Biochemist: The target is an ArsR/SmtB family transcription factor from Alphaproteobacteria. Its binding site is helical, and our binder is a nanobody.

Target sequence: MQSGATGPAILDALGDPIRRLIYQRLSRRPSNVTNLAKGVPVSRSAVSHHLRVLRDALLVDVEVEGRHRVYSLRREGLEPLQGWIAEIGAARAAASGGRT

Starting nanobody: QVQLQESGGGLVQPGGSLRLSCAASGSIFDLILMGWYRQAPGKQRELVAAIIDPSLTIYADSVKGRFTISRDNAKNTVYLQMNSLKPEDTAVYYCTALHVVPKRFYWGQGTQVTVSS

Folding the sequences together gives this model.
Amino acid sequence: MQSGATGPAILDALGDPIRRLIYQRLSRRPSNVTNLAKGVPVSRSAVSHHLRVLRDALLVDVEVEGRHRVYSLRREGLEPLQGWIAEIGAARAAASGGRT
Amino acid sequence: QVQLQESGGGLVQPGGSLRLSCAASGSIFDLILMGWYRQAPGKQRELVAAIIDPSLTIYADSVKGRFTISRDNAKNTVYLQMNSLKPEDTAVYYCTALHVVPKRFYWGQGTQVTVSS
Repeated sequence: MQSGATGPAILDALGDPIRRLIYQRLSRRPSNVTNLAKGVPVSRSAVSHHLRVLRDALLVDVEVEGRHRVYSLRREGLEPLQGWIAEIGAARAAASGGRT
Repeated sequence: QVQLQESGGGLVQPGGSLRLSCAASGSIFDLILMGWYRQAPGKQRELVAAIIDPSLTIYADSVKGRFTISRDNAKNTVYLQMNSLKPEDTAVYYCTALHVVPKRFYWGQGTQVTVSS
């Protein structure tokens, strides 16, 4: 089980344009797979796969509402990415031996 | 290679506003993230804001509510709107951009922002 996502893992999850479009649609409102699939040029099963990747990166949550799975963004999902890019800034300011 | 050209820095009074711009050119197809860092004399470079797209923004706590990052992908340009400026915002502001594969950061030359009381 994941104990948490890393900044690089979050960036990899958001590297795919379709996943970014799905993420963007979820930022407007929670949605199920059927509604998300209407707005993207891939199959419903591909949307389900992309949602699994986003969920594994701890960027989305899923809740059962009646007969539907409803996906929403996790509020703190981007915090590890923020931490990682902050470290890169500090590492660049350091001489040699800094983290990337 | 990616070249980053910053503009919009300058001298401003406390409470004033500035808008920084940074245009990217070169191999710009896969720039997933653009952003701004700043460095005051004697301090480490710190993240100010970063953006992947309008729904994917990150801000340092010290600038939340005062600064807004935005991105125009058609122009490959990132903007930083800086409102309610304070003397502690004085720094050289650096534009950055990140490729996805391989993950590589590119940096601008920096633009000076001075907020004098």

Structural biologist: The structures are modelled, so every binding effect here is a prediction. Numbering runs sequentially along each chain, without an antibody scheme. The target's site combines nonpolar residues, including L11, L14, L78, L81, W84, I85 and I88, with polar ones such as D12, R20, Q24 and Q82. All mutations are in the nanobody.

Biochemist: I32 in CDR1 rests on target L11, and I58 in CDR2 on target L81 and Q82. Your call on I32G/I58Y: keep, cut or indifferent?

Structural biologist: Cut; predicted binding worsens sharply, and no reliable pose emerges. Glycine removes a nonpolar side chain and tyrosine may crowd its neighbours, but either could be responsible.

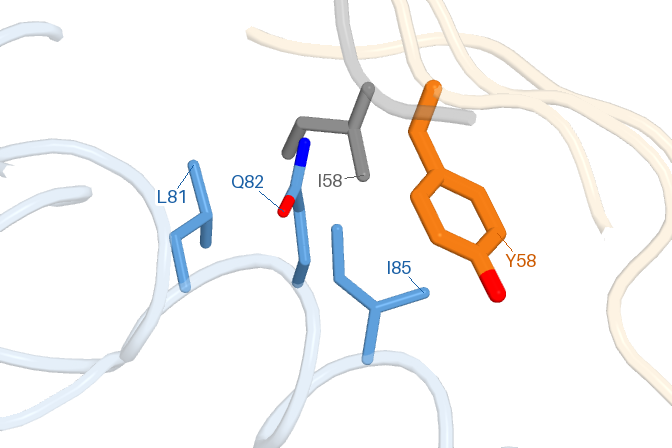
I58Y near target L81, Q82 and I85, with the old side chain gray, the new one orange and target residues blue. Dashes in these pictures mark polar contacts in a single prediction; the text follows the consensus of the predictions, so the two can differ.

Biochemist: L56 lies against target L14, Y23 and L78, and F105 in CDR3 against target W84, I85 and I88. Does L56W/F105Y improve binding?

Structural biologist: No, predicted binding declines steeply, with no trustworthy placement. Both replacements are larger, so crowding is plausible at either position.

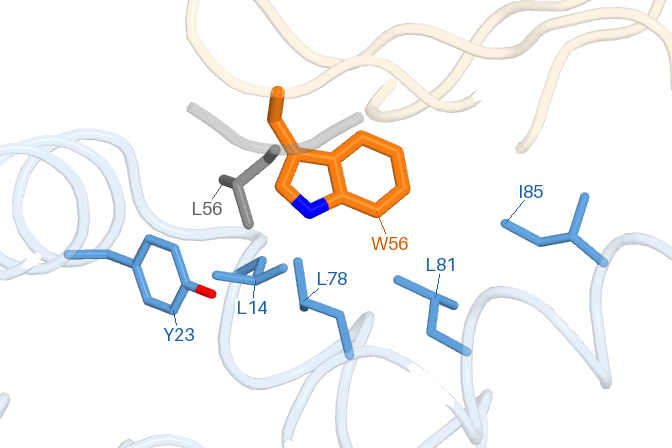
L56W beside target L14, Y23 and L78.

Biochemist: I52 only grazes target L11, L14, R20 and L81. Is I52L an improvement?

Structural biologist: No, a predicted step backward. Leucine makes firmer contact with target L14, so the contacts don't explain the loss. We stay with the starting design.

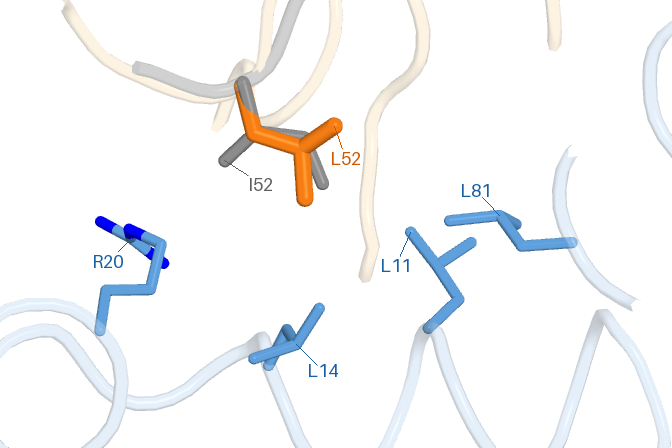
I52L among target L11, L14, R20 and L81.

Biochemist: S55 sits against target Q24. Does S55G hurt binding?

Structural biologist: No, it is predicted to help, giving the best design so far. Glycine merely brushes target Y23, but the backbone of nanobody P54 gains a hydrogen bond to target Q24. Glycine's freedom probably lets CDR2 turn into a better fit.

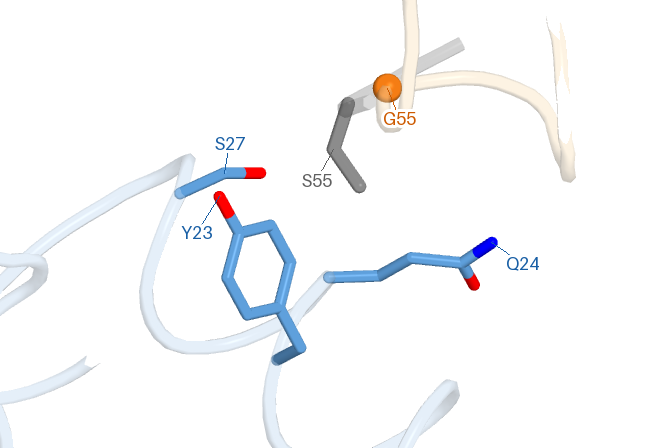
S55G near target Y23, Q24 and S27.

Biochemist: Back to I58, against target L81 and Q82. Keep or cut I58L?

Structural biologist: Keep; modelled binding improves, so it joins S55G. Leucine retains both contacts and reaches target L78, while nanobody L47 picks up target Q82. Branching farther from the backbone seems to suit this nonpolar patch.

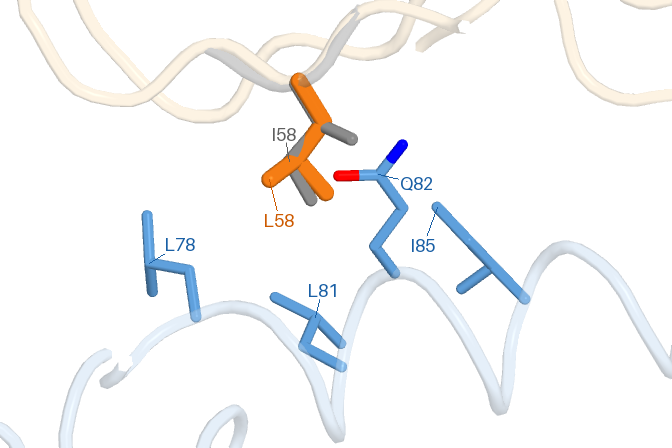
I58L with target L78, L81 and Q82.

Biochemist: I32 touches target L11, and D53 forms a salt bridge with target R20. Does I32H/D53W bind better than the best design so far?

Structural biologist: No, predicted binding falls a long way. Histidine still meets target L11, and tryptophan lies against target L14 and R20, but the salt bridge goes, as does nanobody P54's hydrogen bond. Losing those polar links may be costly, though histidine could share the blame.

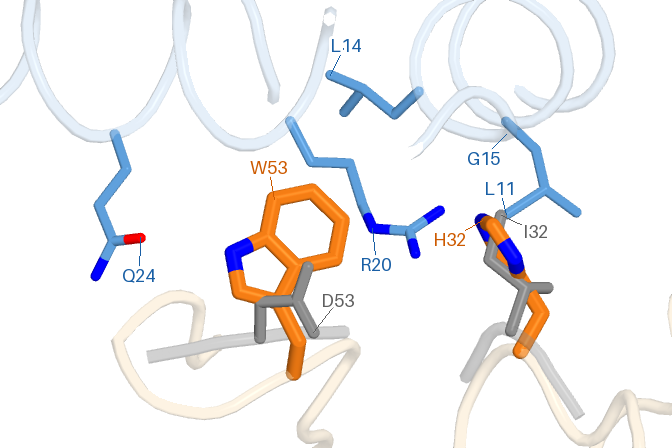
D53W and I32H near target L11, L14 and R20.

Biochemist: F105 covers target W84, I85 and I88. Is F105Q an advance?

Structural biologist: No, it is a computed setback. Of those three, glutamine retains only I88, and its polar amide is probably a poor partner for that greasy surface.

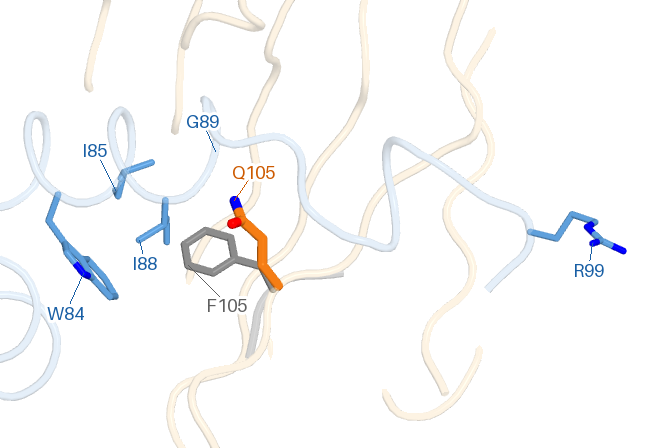
F105Q beside target W84, I85 and I88.

Biochemist: P54 hydrogen-bonds through its backbone to target Q24. Does P54R hurt?

Structural biologist: Yes, badly, in the prediction. Arginine finds no lasting partner, while nanobody L56 loses target R20 and nanobody L58 loses target L81. Proline's ring may hold the loop in shape.

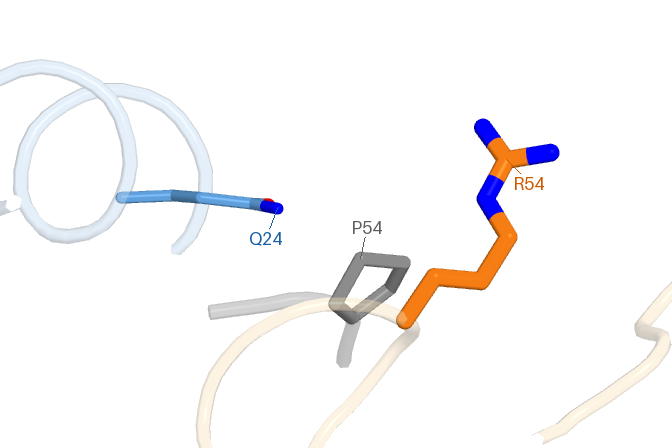
P54R near target Q24.

Biochemist: And P54G, at that same backbone link to target Q24: keep or cut?

Structural biologist: Cut; expected binding is far worse, and the complex cannot be modelled with confidence. With both a long side chain and none faring poorly, proline's rigidity looks like the missing ingredient.

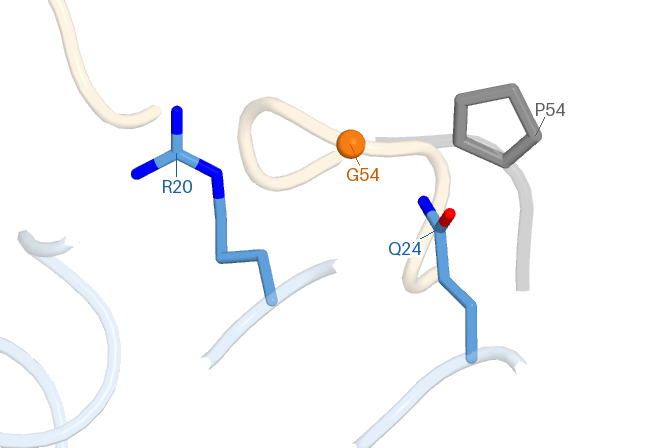
P54G near target R20 and Q24, with the variant laid onto the earlier design's pose.

Biochemist: L98 in CDR3 nestles against target L11 and W84. Does L98F improve binding?

Structural biologist: No, predicted binding declines. Phenylalanine keeps both partners and nanobody I52 gains target L11, but nanobody K103 loses it. The larger ring may disturb an already snug arrangement.

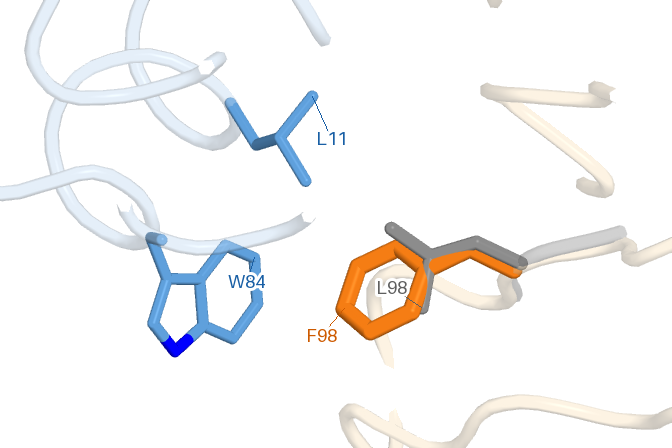
L98F beside target L11 and W84.

Biochemist: K103 lies along target P8 and L11 and forms a salt bridge with target D12. Is K103V an improvement?

Structural biologist: No, a large predicted step backward. Valine touches only target W84. Lysine probably suits this spot because its hydrocarbon stem covers nonpolar surface while its charged tip reaches the aspartate.

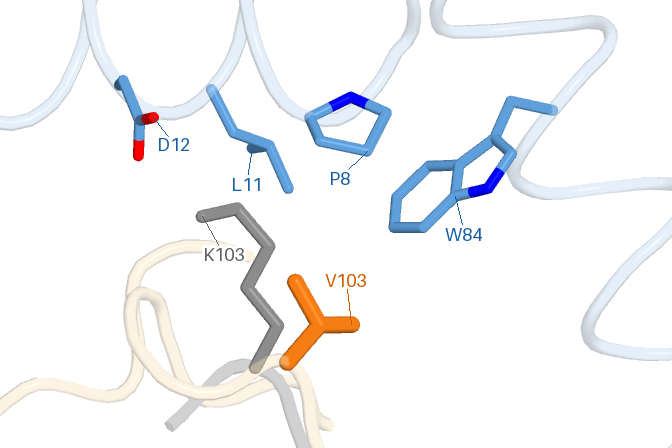
K103V with target P8, L11, D12 and W84.

Biochemist: Y59 makes a backbone hydrogen bond to target Q82, and L98 contacts target L11 and W84. Does Y59H/L98D hurt?

Structural biologist: Yes, the computed damage is severe, with no dependable pose. Burying aspartate against nonpolar residues is the likelier problem, but the histidine cannot be cleared.

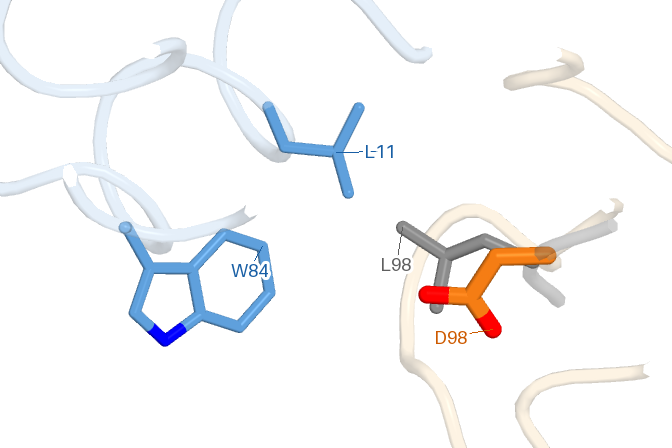
L98D near target L11 and W84.

Biochemist: P54 has its bond to target Q24, and L56 now meets target L14, R20 and Y23. Your call on P54E/L56D?

Structural biologist: Cut; predicted binding worsens greatly, and the placement is uncertain. The pair removes the proline and puts a charge where leucine covered largely nonpolar surface. Either might suffice.

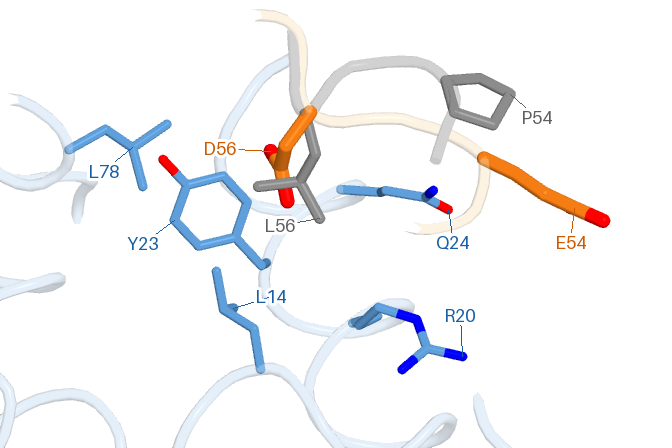
L56D and P54E near target L14, R20, Y23 and Q24, with the variant laid onto the earlier design's pose.

Biochemist: P54 links to target Q24, and K103 to target P8, L11 and D12. Does P54L/K103V improve binding?

Structural biologist: No, modelled binding drops heavily, without a credible pose. K103V was already damaging alone, so this says little about leucine at 54.

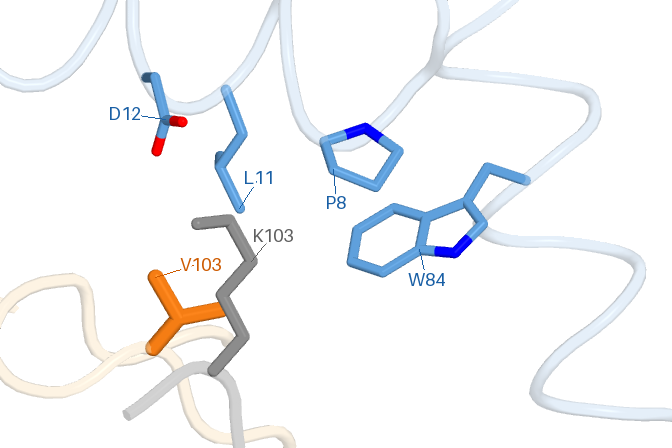
K103V near target P8, L11, D12 and W84.

Biochemist: L56 touches target L14, R20 and Y23, while T57 has no consistent contact. Is L56I/T57V an improvement on the best design so far?

Structural biologist: Yes, a predicted improvement, and both are carried forward. Isoleucine trades target L14 for Q24 while keeping R20 and Y23, and valine skims target L78. These branched, nonpolar side chains may seat CDR2 better, though the credit cannot be divided.

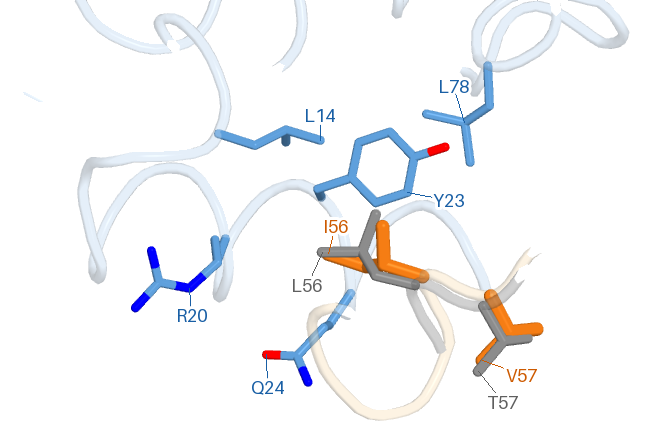
L56I and T57V with target R20, Y23, Q24 and L78.

Biochemist: L33 currently just brushes target I85, and I52 lightly meets target L11, L14, R20 and L81. Does L33I/I52V hurt?

Structural biologist: Yes, predicted binding suffers greatly. Isoleucine engages target L11, L81 and I85, while valine only grazes target R20. Shortening residue 52 may leave a gap, but neither mutation is isolated. Added contacts evidently guarantee nothing.

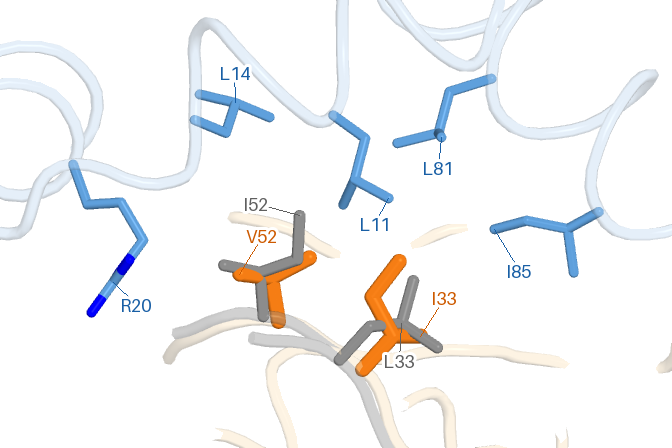
L33I and I52V among target L11, R20, L81 and I85.

Biochemist: P102 in CDR3 has no persistent target contact. P102T: keep, cut or indifferent?

Structural biologist: Indifferent; computed binding is flat, so it is not adopted here. Threonine also stays clear of the target, and nanobody F105 loses target W84 at no evident cost.

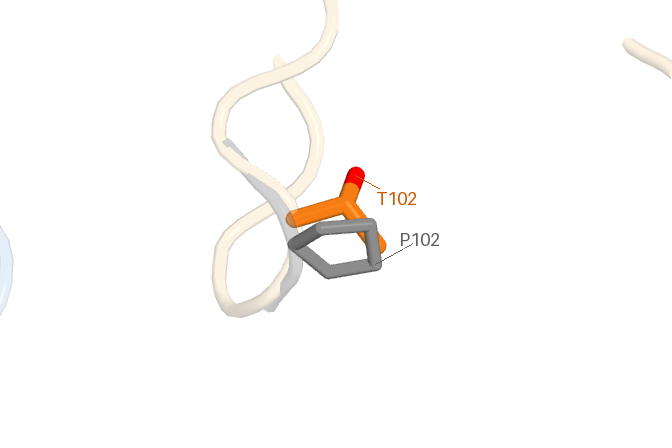
P102T, with no target residue close enough to be drawn.

Biochemist: P102 is still away from the target, and F105 spans target W84, I85 and I88. Does P102T/F105L improve binding?

Structural biologist: Yes, predicted binding improves, and we keep both. Threonine remains out of contact, leucine touches only target I88, and nanobody L33 settles onto target I85. Since P102T alone was neutral, F105L probably drives the gain, perhaps with its help. Glutamine had similar contacts and fared worse, which suggests that nonpolar character matters here.

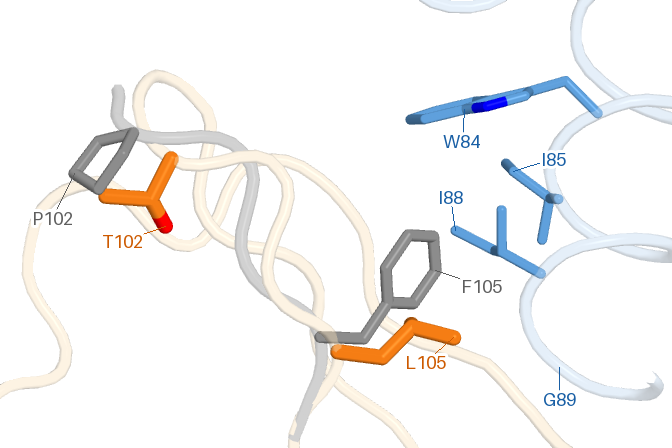
F105L and P102T, with target W84, I85 and I88.

Biochemist: I32 rests on target L11, and I52 grazes target L11, L14, R20 and L81. Is I32T/I52L an improvement?

Structural biologist: No, it is predicted to be roughly equal, and is not adopted. Threonine leaves target L11, which nanobody L33 and V100 take up. Leucine engages target L14 and R20, but nanobody P54 and I56 lose target Q24. The gains and losses may cancel.

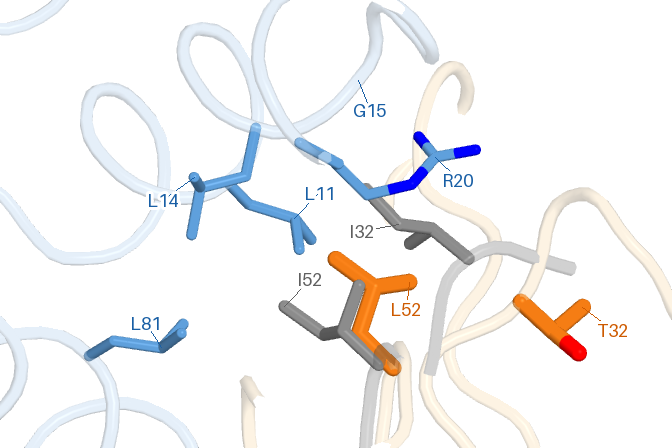
I52L and I32T near target L11, L14 and R20.

Biochemist: Which candidate is best overall?

Structural biologist: The one carrying S55G/L56I/T57V/I58L/P102T/F105L. It is predicted to bind far better than the starting nanobody, with a confidently modelled interface.

Final nanobody: QVQLQESGGGLVQPGGSLRLSCAASGSIFDLILMGWYRQAPGKQRELVAAIIDPGIVLYADSVKGRFTISRDNAKNTVYLQMNSLKPEDTAVYYCTALHVVTKRLYWGQGTQVTVSS

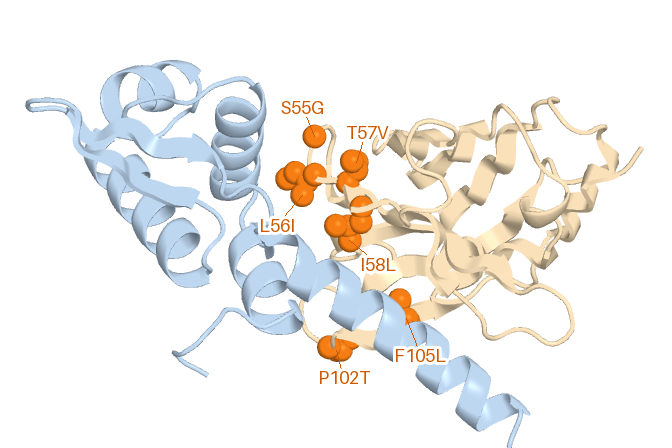
The whole final complex, with the target pale blue, the nanobody pale orange and side chains that differ from the start as orange spheres.

Biochemist: What does this target want from a binder?

Structural biologist: The predictions favor moderately sized nonpolar side chains on its helices: nanobody L58 against target L78 and L81, L98 against target L11 and W84, L105 against target I88, and I56 beside target Y23. Nanobody L33, Y37 and L47 surround target I85, and W107 covers target G89 and R92, though those framework residues were never varied.

They also favor keeping the salt bridges from nanobody K103 to target D12 and, less directly tested, from nanobody D53 to target R20. In CDR2, rigid P54 beside flexible G55 appears to position a backbone hydrogen bond to target Q24.

They argue against replacing P54, shortening K103 to valine, putting an aromatic ring at 98 or a polar amide at 105, and, more tentatively, placing charges on the nonpolar patches. Shape and chemistry seem to matter more than simply adding contacts.